# Tuning a nanobody against shikimate kinase

The target is shikimate kinase from Lactobacillales.

Target sequence: MKENIVLIGMPGSGKSTLARMLSNKLRMPMIDLDTEIETYTQKEISQLFEIGESHFRDIETEVAKKFALKKNLIISTGGGIILREENMRALQKNGIVIFLNRHIEKISDDVQIATRPLLKDGVERLQKLYVERIDLYHKYAHITIENNDNLIMALNEIIEALNAYVQKGTANEI

Starting nanobody, numbered sequentially along the chain: DVQLQASGGGSVQAGGSLRLSCVASQNISDLEYMGWYRQVPGSQRERVALIAGKYTYYAGSVEGRFTISRDNAKNSIYLQMNNLKPEDSAVYYCRAYKRRFYWGQGTQVTVSS

Every structure and effect described here comes from computational prediction, not from measurement.

## Round 1

Would Y57→W in the binder's CDR2 count as an affinity-maturing change?

Prediction: No, affinity stays about flat. Tryptophan lies against the target's helical V131 and E132, as tyrosine does, so the larger ring finds no new partner. The starting nanobody remains the working design.

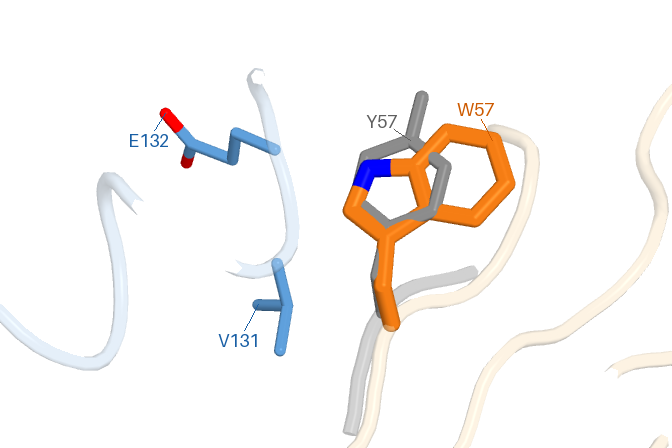
Y57→W beside target V131 and E132, with the old side chain gray, the new one orange and target residues blue. Here and below, any dashes link polar atoms that lie close in one sampled model; the text follows the consensus of the predictions, so the two can differ.

## Round 2

Does F101→I in CDR3 weaken or strengthen the binder's grip?

Prediction: It strengthens it. Both side chains rest against the target's helical H138, so the contacts do not explain the gain; a smaller, branched hydrophobe may simply fit better. I101 joins the working design.

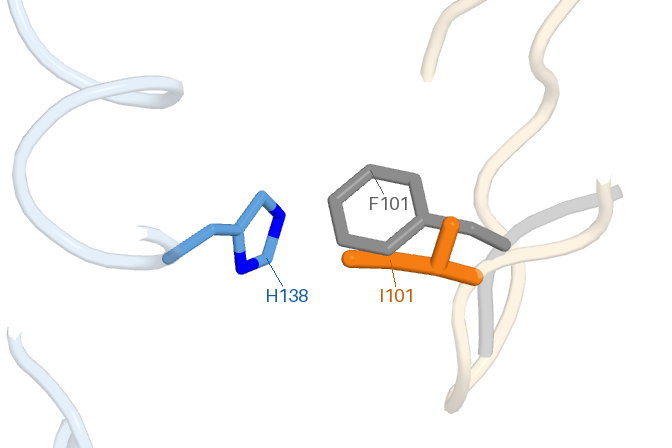
F101→I beside target H138.

## Round 3

Do L31→F in CDR1, with G53→L and Y57→M in CDR2, reduce the binder's hold?

Prediction: Yes, the hold is reduced. Position 31 has no lasting contact either way, L53 reaches target I104, and M57 still covers target V131 and E132. Binder E32 shifts from lying against target Y130 toward H103, and binder R47 loses its hydrogen bond to the target's E132 backbone. No single replacement can be blamed, and none is kept.

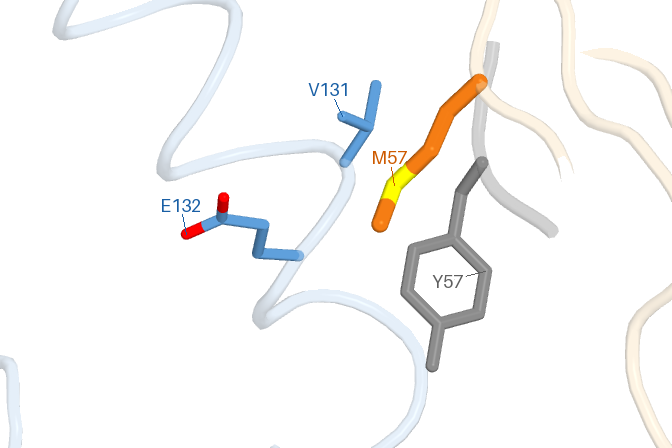
Y57→M beside target V131 and E132.

## Round 4

Does the nanobody bind better with R95→Y in CDR3?

Prediction: No, far worse, and the complex cannot be modelled reliably. Arginine forms a salt bridge with the target's helical D135, which a neutral tyrosine cannot reproduce. That charge pair is probably an anchor, though the ring's bulk may also matter. R95 stays.

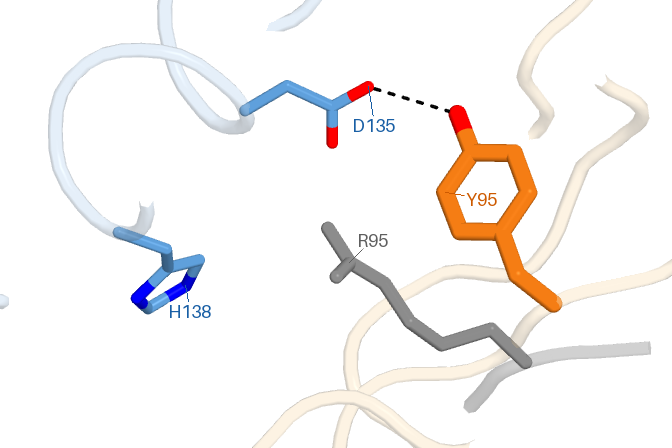
R95→Y near target D135 and H138.

## Round 5

Would L50→R in CDR2, with Y97→L and R99→V in CDR3, mature affinity?

Prediction: No, affinity erodes sharply, and the binder's placement becomes uncertain. In the working design, L50 touches target V131, Y97 leans on target H138 and hydrogen-bonds to E146 on a target strand, and R99 also meets E146. A charge beside valine and the loss of tyrosine's hydroxyl are both plausible costs, but cannot be separated. All are discarded.

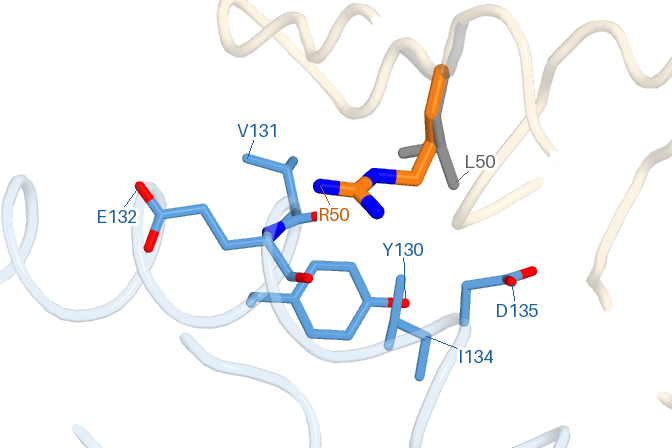
L50→R, laid onto the earlier design's pose, near target Y130, V131 and D135.

## Round 6

Is the grip weaker or stronger with R99→K in CDR3?

Prediction: Neither, it is essentially unchanged. Arginine rests against target E146, whereas lysine only grazes it. With the positive charge preserved, close contact here seems dispensable. The working design keeps R99.

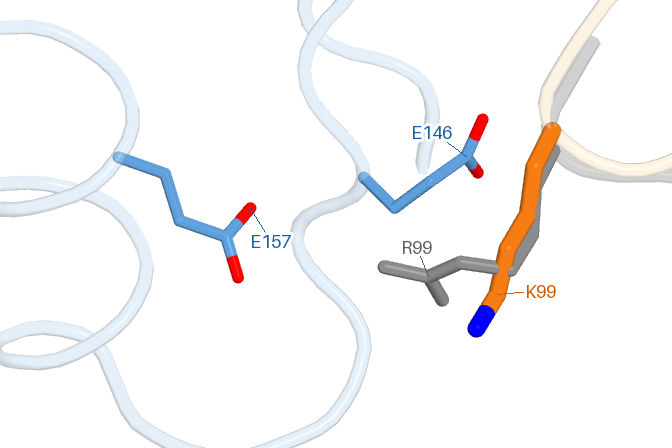
R99→K near target E146 and E157.

## Round 7

Is the hold reduced by Y33→D in CDR1, with T56→V and Y57→R in CDR2?

Prediction: Yes, greatly, leaving no trustworthy model of the complex. Binder Y33 normally contacts target I134 and hydrogen-bonds to H138, T56 brushes target V131, and Y57 covers V131 and E132. Putting charges in place of rings on this partly hydrophobic helix may be the cost, though no replacement is isolated. None is carried forward.

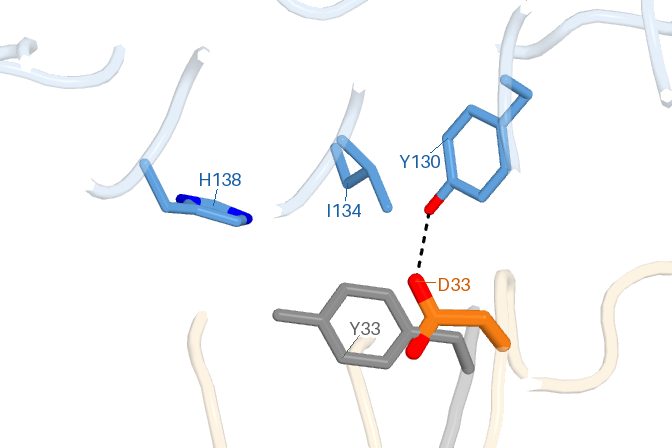
Y33→D near target Y130, I134 and H138.

## Round 8

Is binding better with E32→D in CDR1, plus L50→I and Y57→M in CDR2?

Prediction: Yes, better. The shorter D32 keeps a hydrogen bond to the target's strand residue N101 and trades target Y130 for a hydrogen bond to H103 in a loop; it remains near the like-charged target E146. I50 and M57 preserve the contacts around target V131.

Elsewhere, binder Y33 settles against target Y130 and binder R99 forms a salt bridge with target E157, while binder R47 releases the target's E132 backbone. The credit belongs to the set, and all three enter the working design.

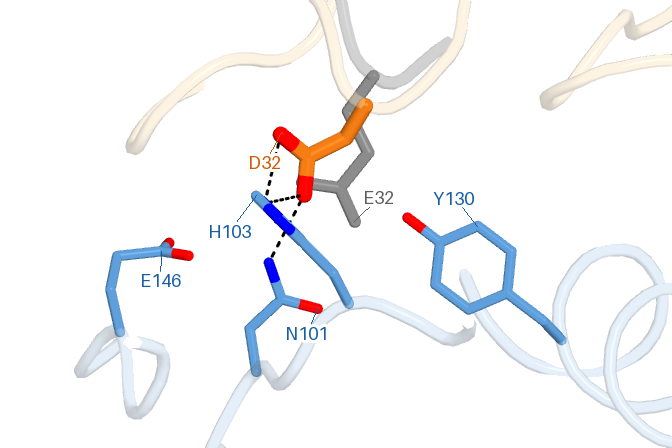
E32→D among target N101, H103, Y130 and E146.

## Round 9

Would D30→N in CDR1, with A52→S and G53→K in CDR2, be affinity-maturing?

Prediction: No, affinity drops steeply, with no dependable binding arrangement. Binder D30 and G53 have no lasting contacts to lose, while A52 sits against target Y130. A polar serine may suit that ring less well than alanine, but the contacts leave so large a loss unexplained. The set is dropped.

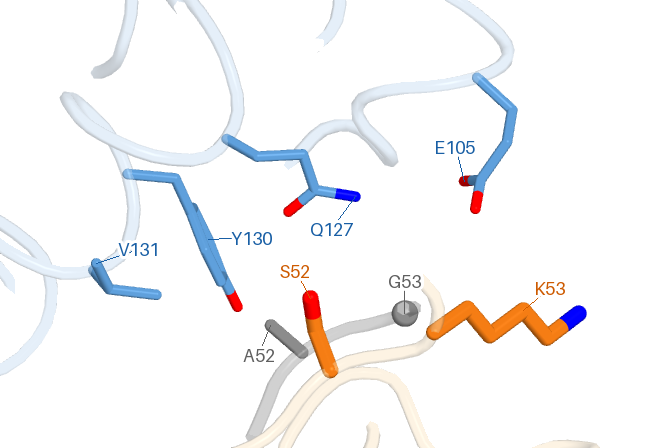
A52→S and G53→K, laid onto the earlier design's pose, near target E105, Q127 and Y130.

## Round 10

Does G53→L alone, in CDR2, loosen or tighten the grip?

Prediction: Neither, it is much the same. Leucine reaches the target's helical Q127 where glycine has no steady partner, but a greasy side chain against a polar one apparently adds little. G53 stays.

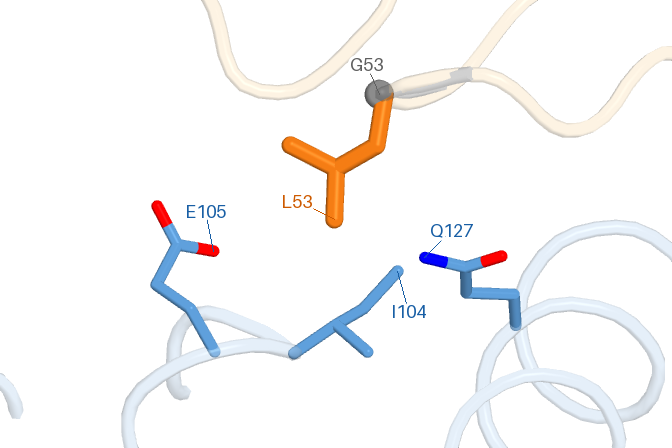
G53→L near target I104, E105 and Q127.

## Round 11

Do A52→S and Y55→Q in CDR2, with R99→N in CDR3, lessen the hold?

Prediction: Yes, it lessens. S52 keeps target Y130 and adds a hydrogen bond to Q127, and Q55 touches target Q127, K128 and V131 as tyrosine does. Neutral N99, however, loses the salt bridge to target E157 and hardly reaches E146.

Binder R47 also loses its links to target D135 and the V131 backbone, and binder D32 its bond to target N101. These losses plausibly outweigh the new bond. The working design stands.

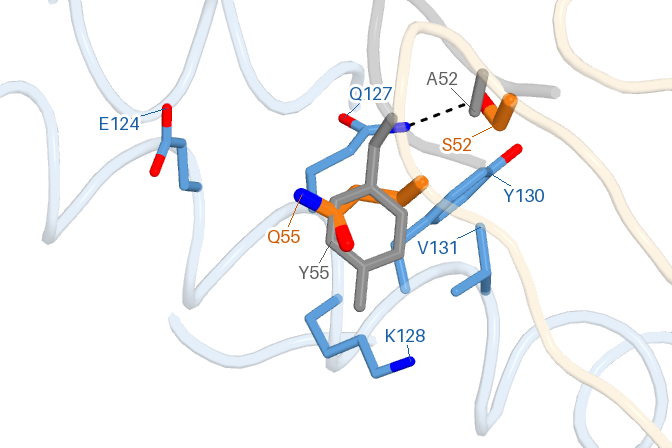
Y55→Q and A52→S near target Q127, K128, Y130 and V131.

## Round 12

Does the nanobody bind better with D32→N in CDR1, G53→N in CDR2 and I101→F in CDR3?

Prediction: No, much worse, and its position on the target is unresolved. The set neutralizes binder D32, which hydrogen-bonds to target N101 and H103, and adds a side chain at the uncontacted position 53. It also restores the phenylalanine less favored beside target H138 in round 2. That reversal may contribute, but its share is unknown. Nothing is kept.

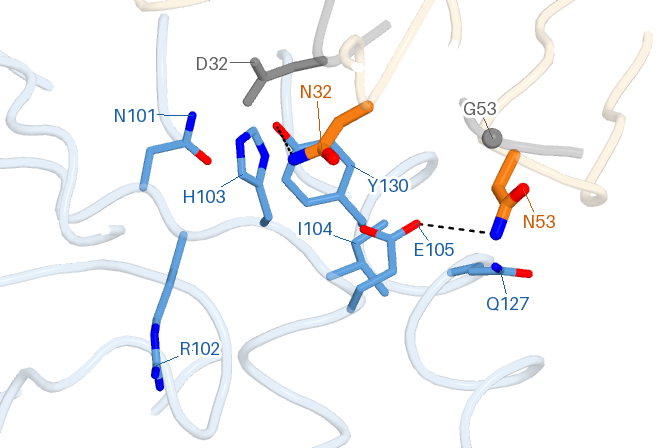
D32→N and G53→N near target N101, H103, Q127 and Y130.

## Round 13

Would L31→F in CDR1 and Y58→S in CDR2 mature affinity?

Prediction: Yes, affinity improves. Neither position touches the target consistently, before or after, so the contacts offer no explanation. An indirect effect on loop shape is possible. Both join the working design.

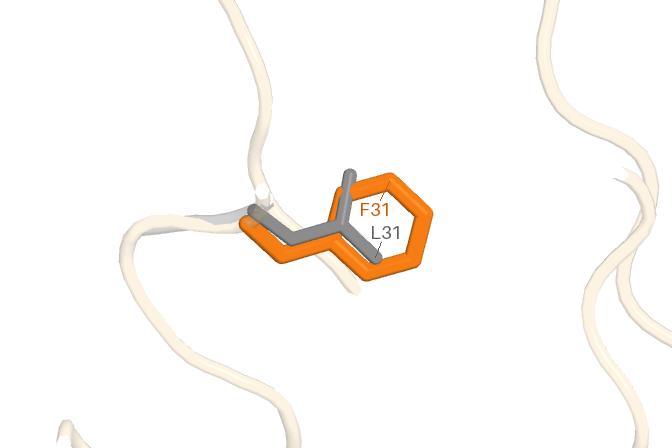
L31→F, with no target residue close enough to be drawn.

## Round 14

Do D32→R in CDR1, with I50→L and A52→S in CDR2, weaken or strengthen the grip?

Prediction: They weaken it greatly. R32 keeps the hydrogen bond to target N101, adds bonds to H103 and the R102 backbone, touches Y130, and turns the like-charge pairing with E146 into a salt bridge. L50 still meets target V131, but S52 only skims target Y130 and Q127.

The richer contacts do not account for the loss; a long arginine or a looser fit at 52 might. The set is discarded.

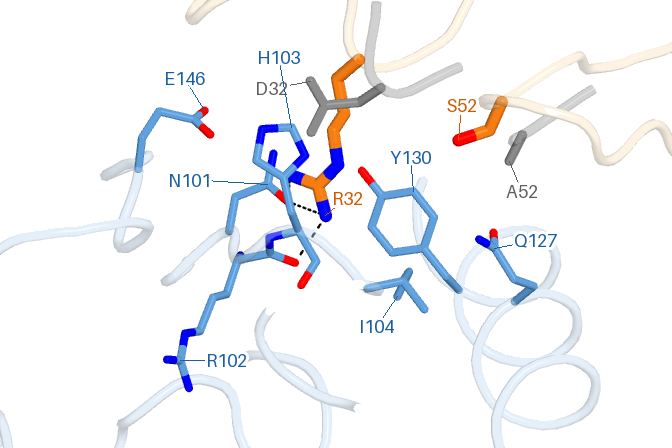
D32→R and A52→S near target N101, H103, Y130 and E146.

## Round 15

Does D32→Y in CDR1 reduce the hold?

Prediction: Yes, it does. Beyond aspartate's bond to target N101, tyrosine hydrogen-bonds to E146 and N148 and presses against R102, H103 and Y130. Meanwhile binder Y33 and A52 lose contact with target Y130, and the binder's framework Y37 no longer lies against target D135. The bulky ring seems to gain local contacts at the expense of the wider fit. D32 stays.

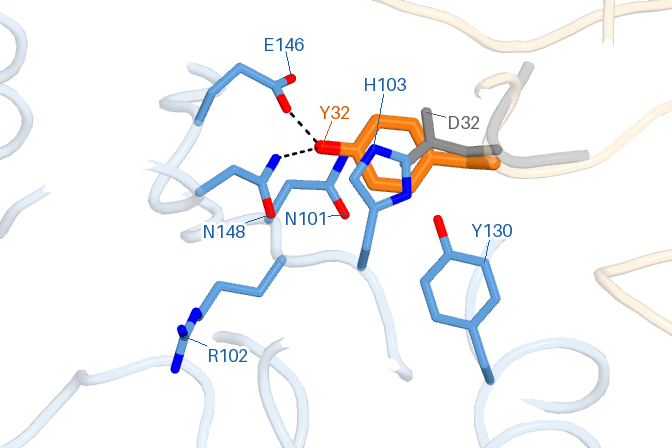
D32→Y among target N101, H103, Y130, E146 and N148.

## Round 16

Is binding better with Y33→H in CDR1 and G53→R in CDR2?

Prediction: No, about the same. Histidine keeps tyrosine's contacts with target Y130 and I134 and its hydrogen bond to H138, suggesting that another polar ring can serve. R53 reaches target H103 and forms a salt bridge with E105, while binder Y55 slips off target K128. Gains and losses may cancel, and neither replacement is adopted.

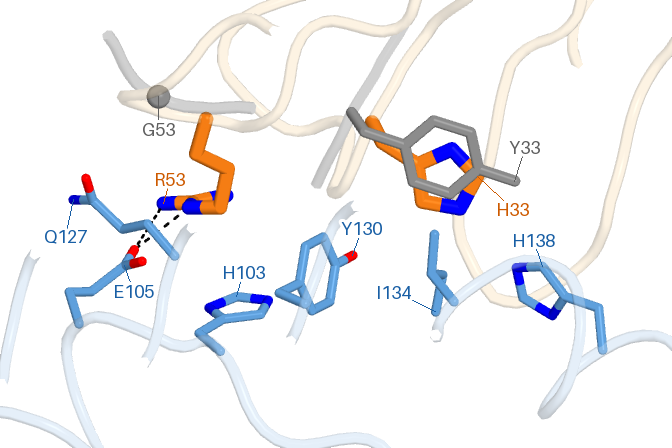
Y33→H and G53→R near target E105, Y130, I134 and H138.

## Round 17

Would D32→E in CDR1 and A52→I in CDR2 count as affinity-maturing?

Prediction: No, affinity erodes. E32 retains the bond to target N101, adds one to Y130 and touches H103, still near the negative E146. I52 contacts target Y130 as alanine does. Enlarging both side chains may crowd that ring, though neither is tested alone here. The working design is unchanged.

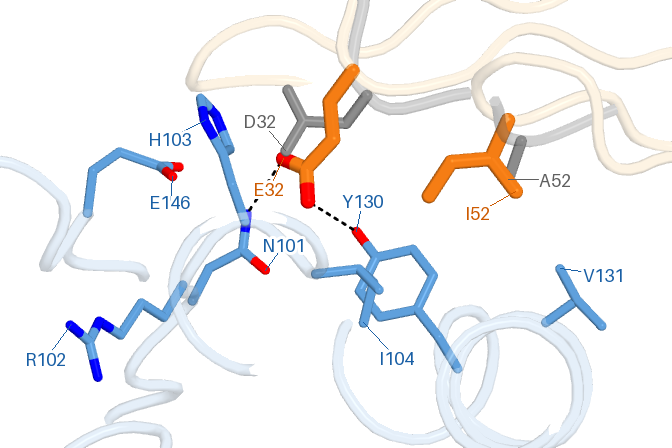
D32→E and A52→I near target N101, H103, Y130 and E146.

## Round 18

With F31 and S58 now in the binder, does G53→L in CDR2 weaken or strengthen the grip?

Prediction: Neither, it is essentially unchanged. Glycine just brushes target Q127, whereas leucine rests against Q127 and I104; binder Y37 meanwhile eases away from target D135. This variant contains all the replacements from round 3, which suggests that their effect depends on the surrounding sequence. G53 stays.

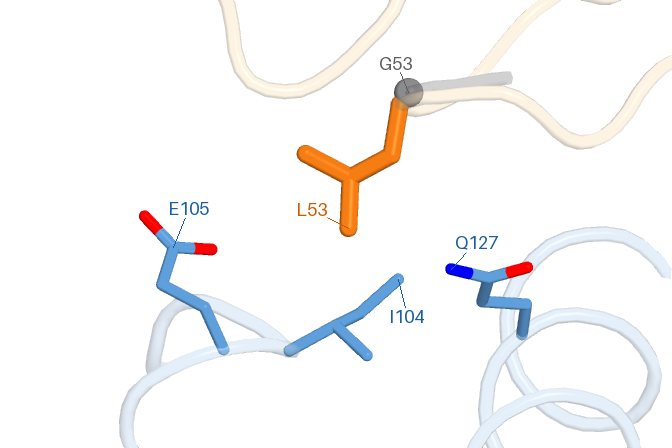
G53→L near target I104, E105 and Q127.

## What does this target want from a binder?

The best design comes from round 13 and carries L31→F, E32→D, L50→I, Y57→M, Y58→S and F101→I. Its interface is modelled confidently, and it is predicted to bind far better than the starting nanobody.

Final sequence: DVQLQASGGGSVQAGGSLRLSCVASQNISDFDYMGWYRQVPGSQRERVAIIAGKYTMSAGSVEGRFTISRDNAKNSIYLQMNNLKPEDSAVYYCRAYKRRIYWGQGTQVTVSS

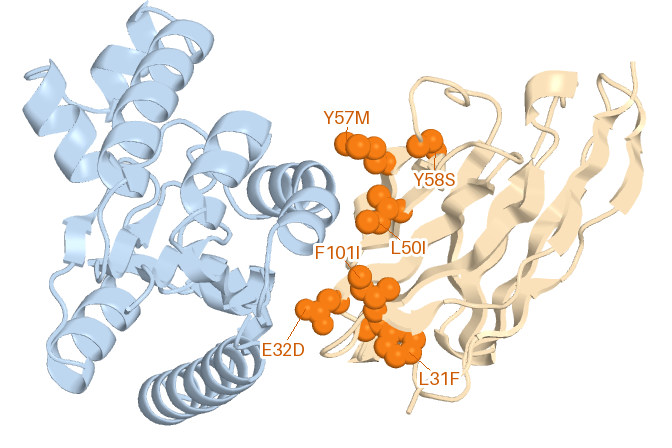
The whole final complex, with the target pale blue, the binder pale orange and side chains that differ from the start as orange spheres.

The predictions favor positive charge facing target D135. Binder R95 and framework R47 form salt bridges there, supported by a hydrogen bond from Y37; of these, only R95 is tested directly.

Along the target's helical surface, they favor hydrophobic side chains and polar rings. Binder I50, Y55 and M57 cover target V131, and A52 meets Y130. Binder Y33, for which histidine may substitute, spans target Y130, I134 and H138. Binder Y97 links target H138 to E146, and isoleucine is preferred to phenylalanine at binder position 101. Binder position 99, near target E146, accepts arginine or lysine.

At binder position 32, they favor a short aspartate bonded to target N101, despite the nearby E146. Tyrosine there fares worse on its own, and arginine, asparagine and glutamate fare worse in combinations. Every set that replaces binder A52 also loses ground, although that position is never isolated.

The predictions thus argue against giving up R95, adding bulk at 32 or 52, and putting charges on the hydrophobic patch. Extra contacts alone are a poor guide: those from binder position 53 bring no net predicted gain.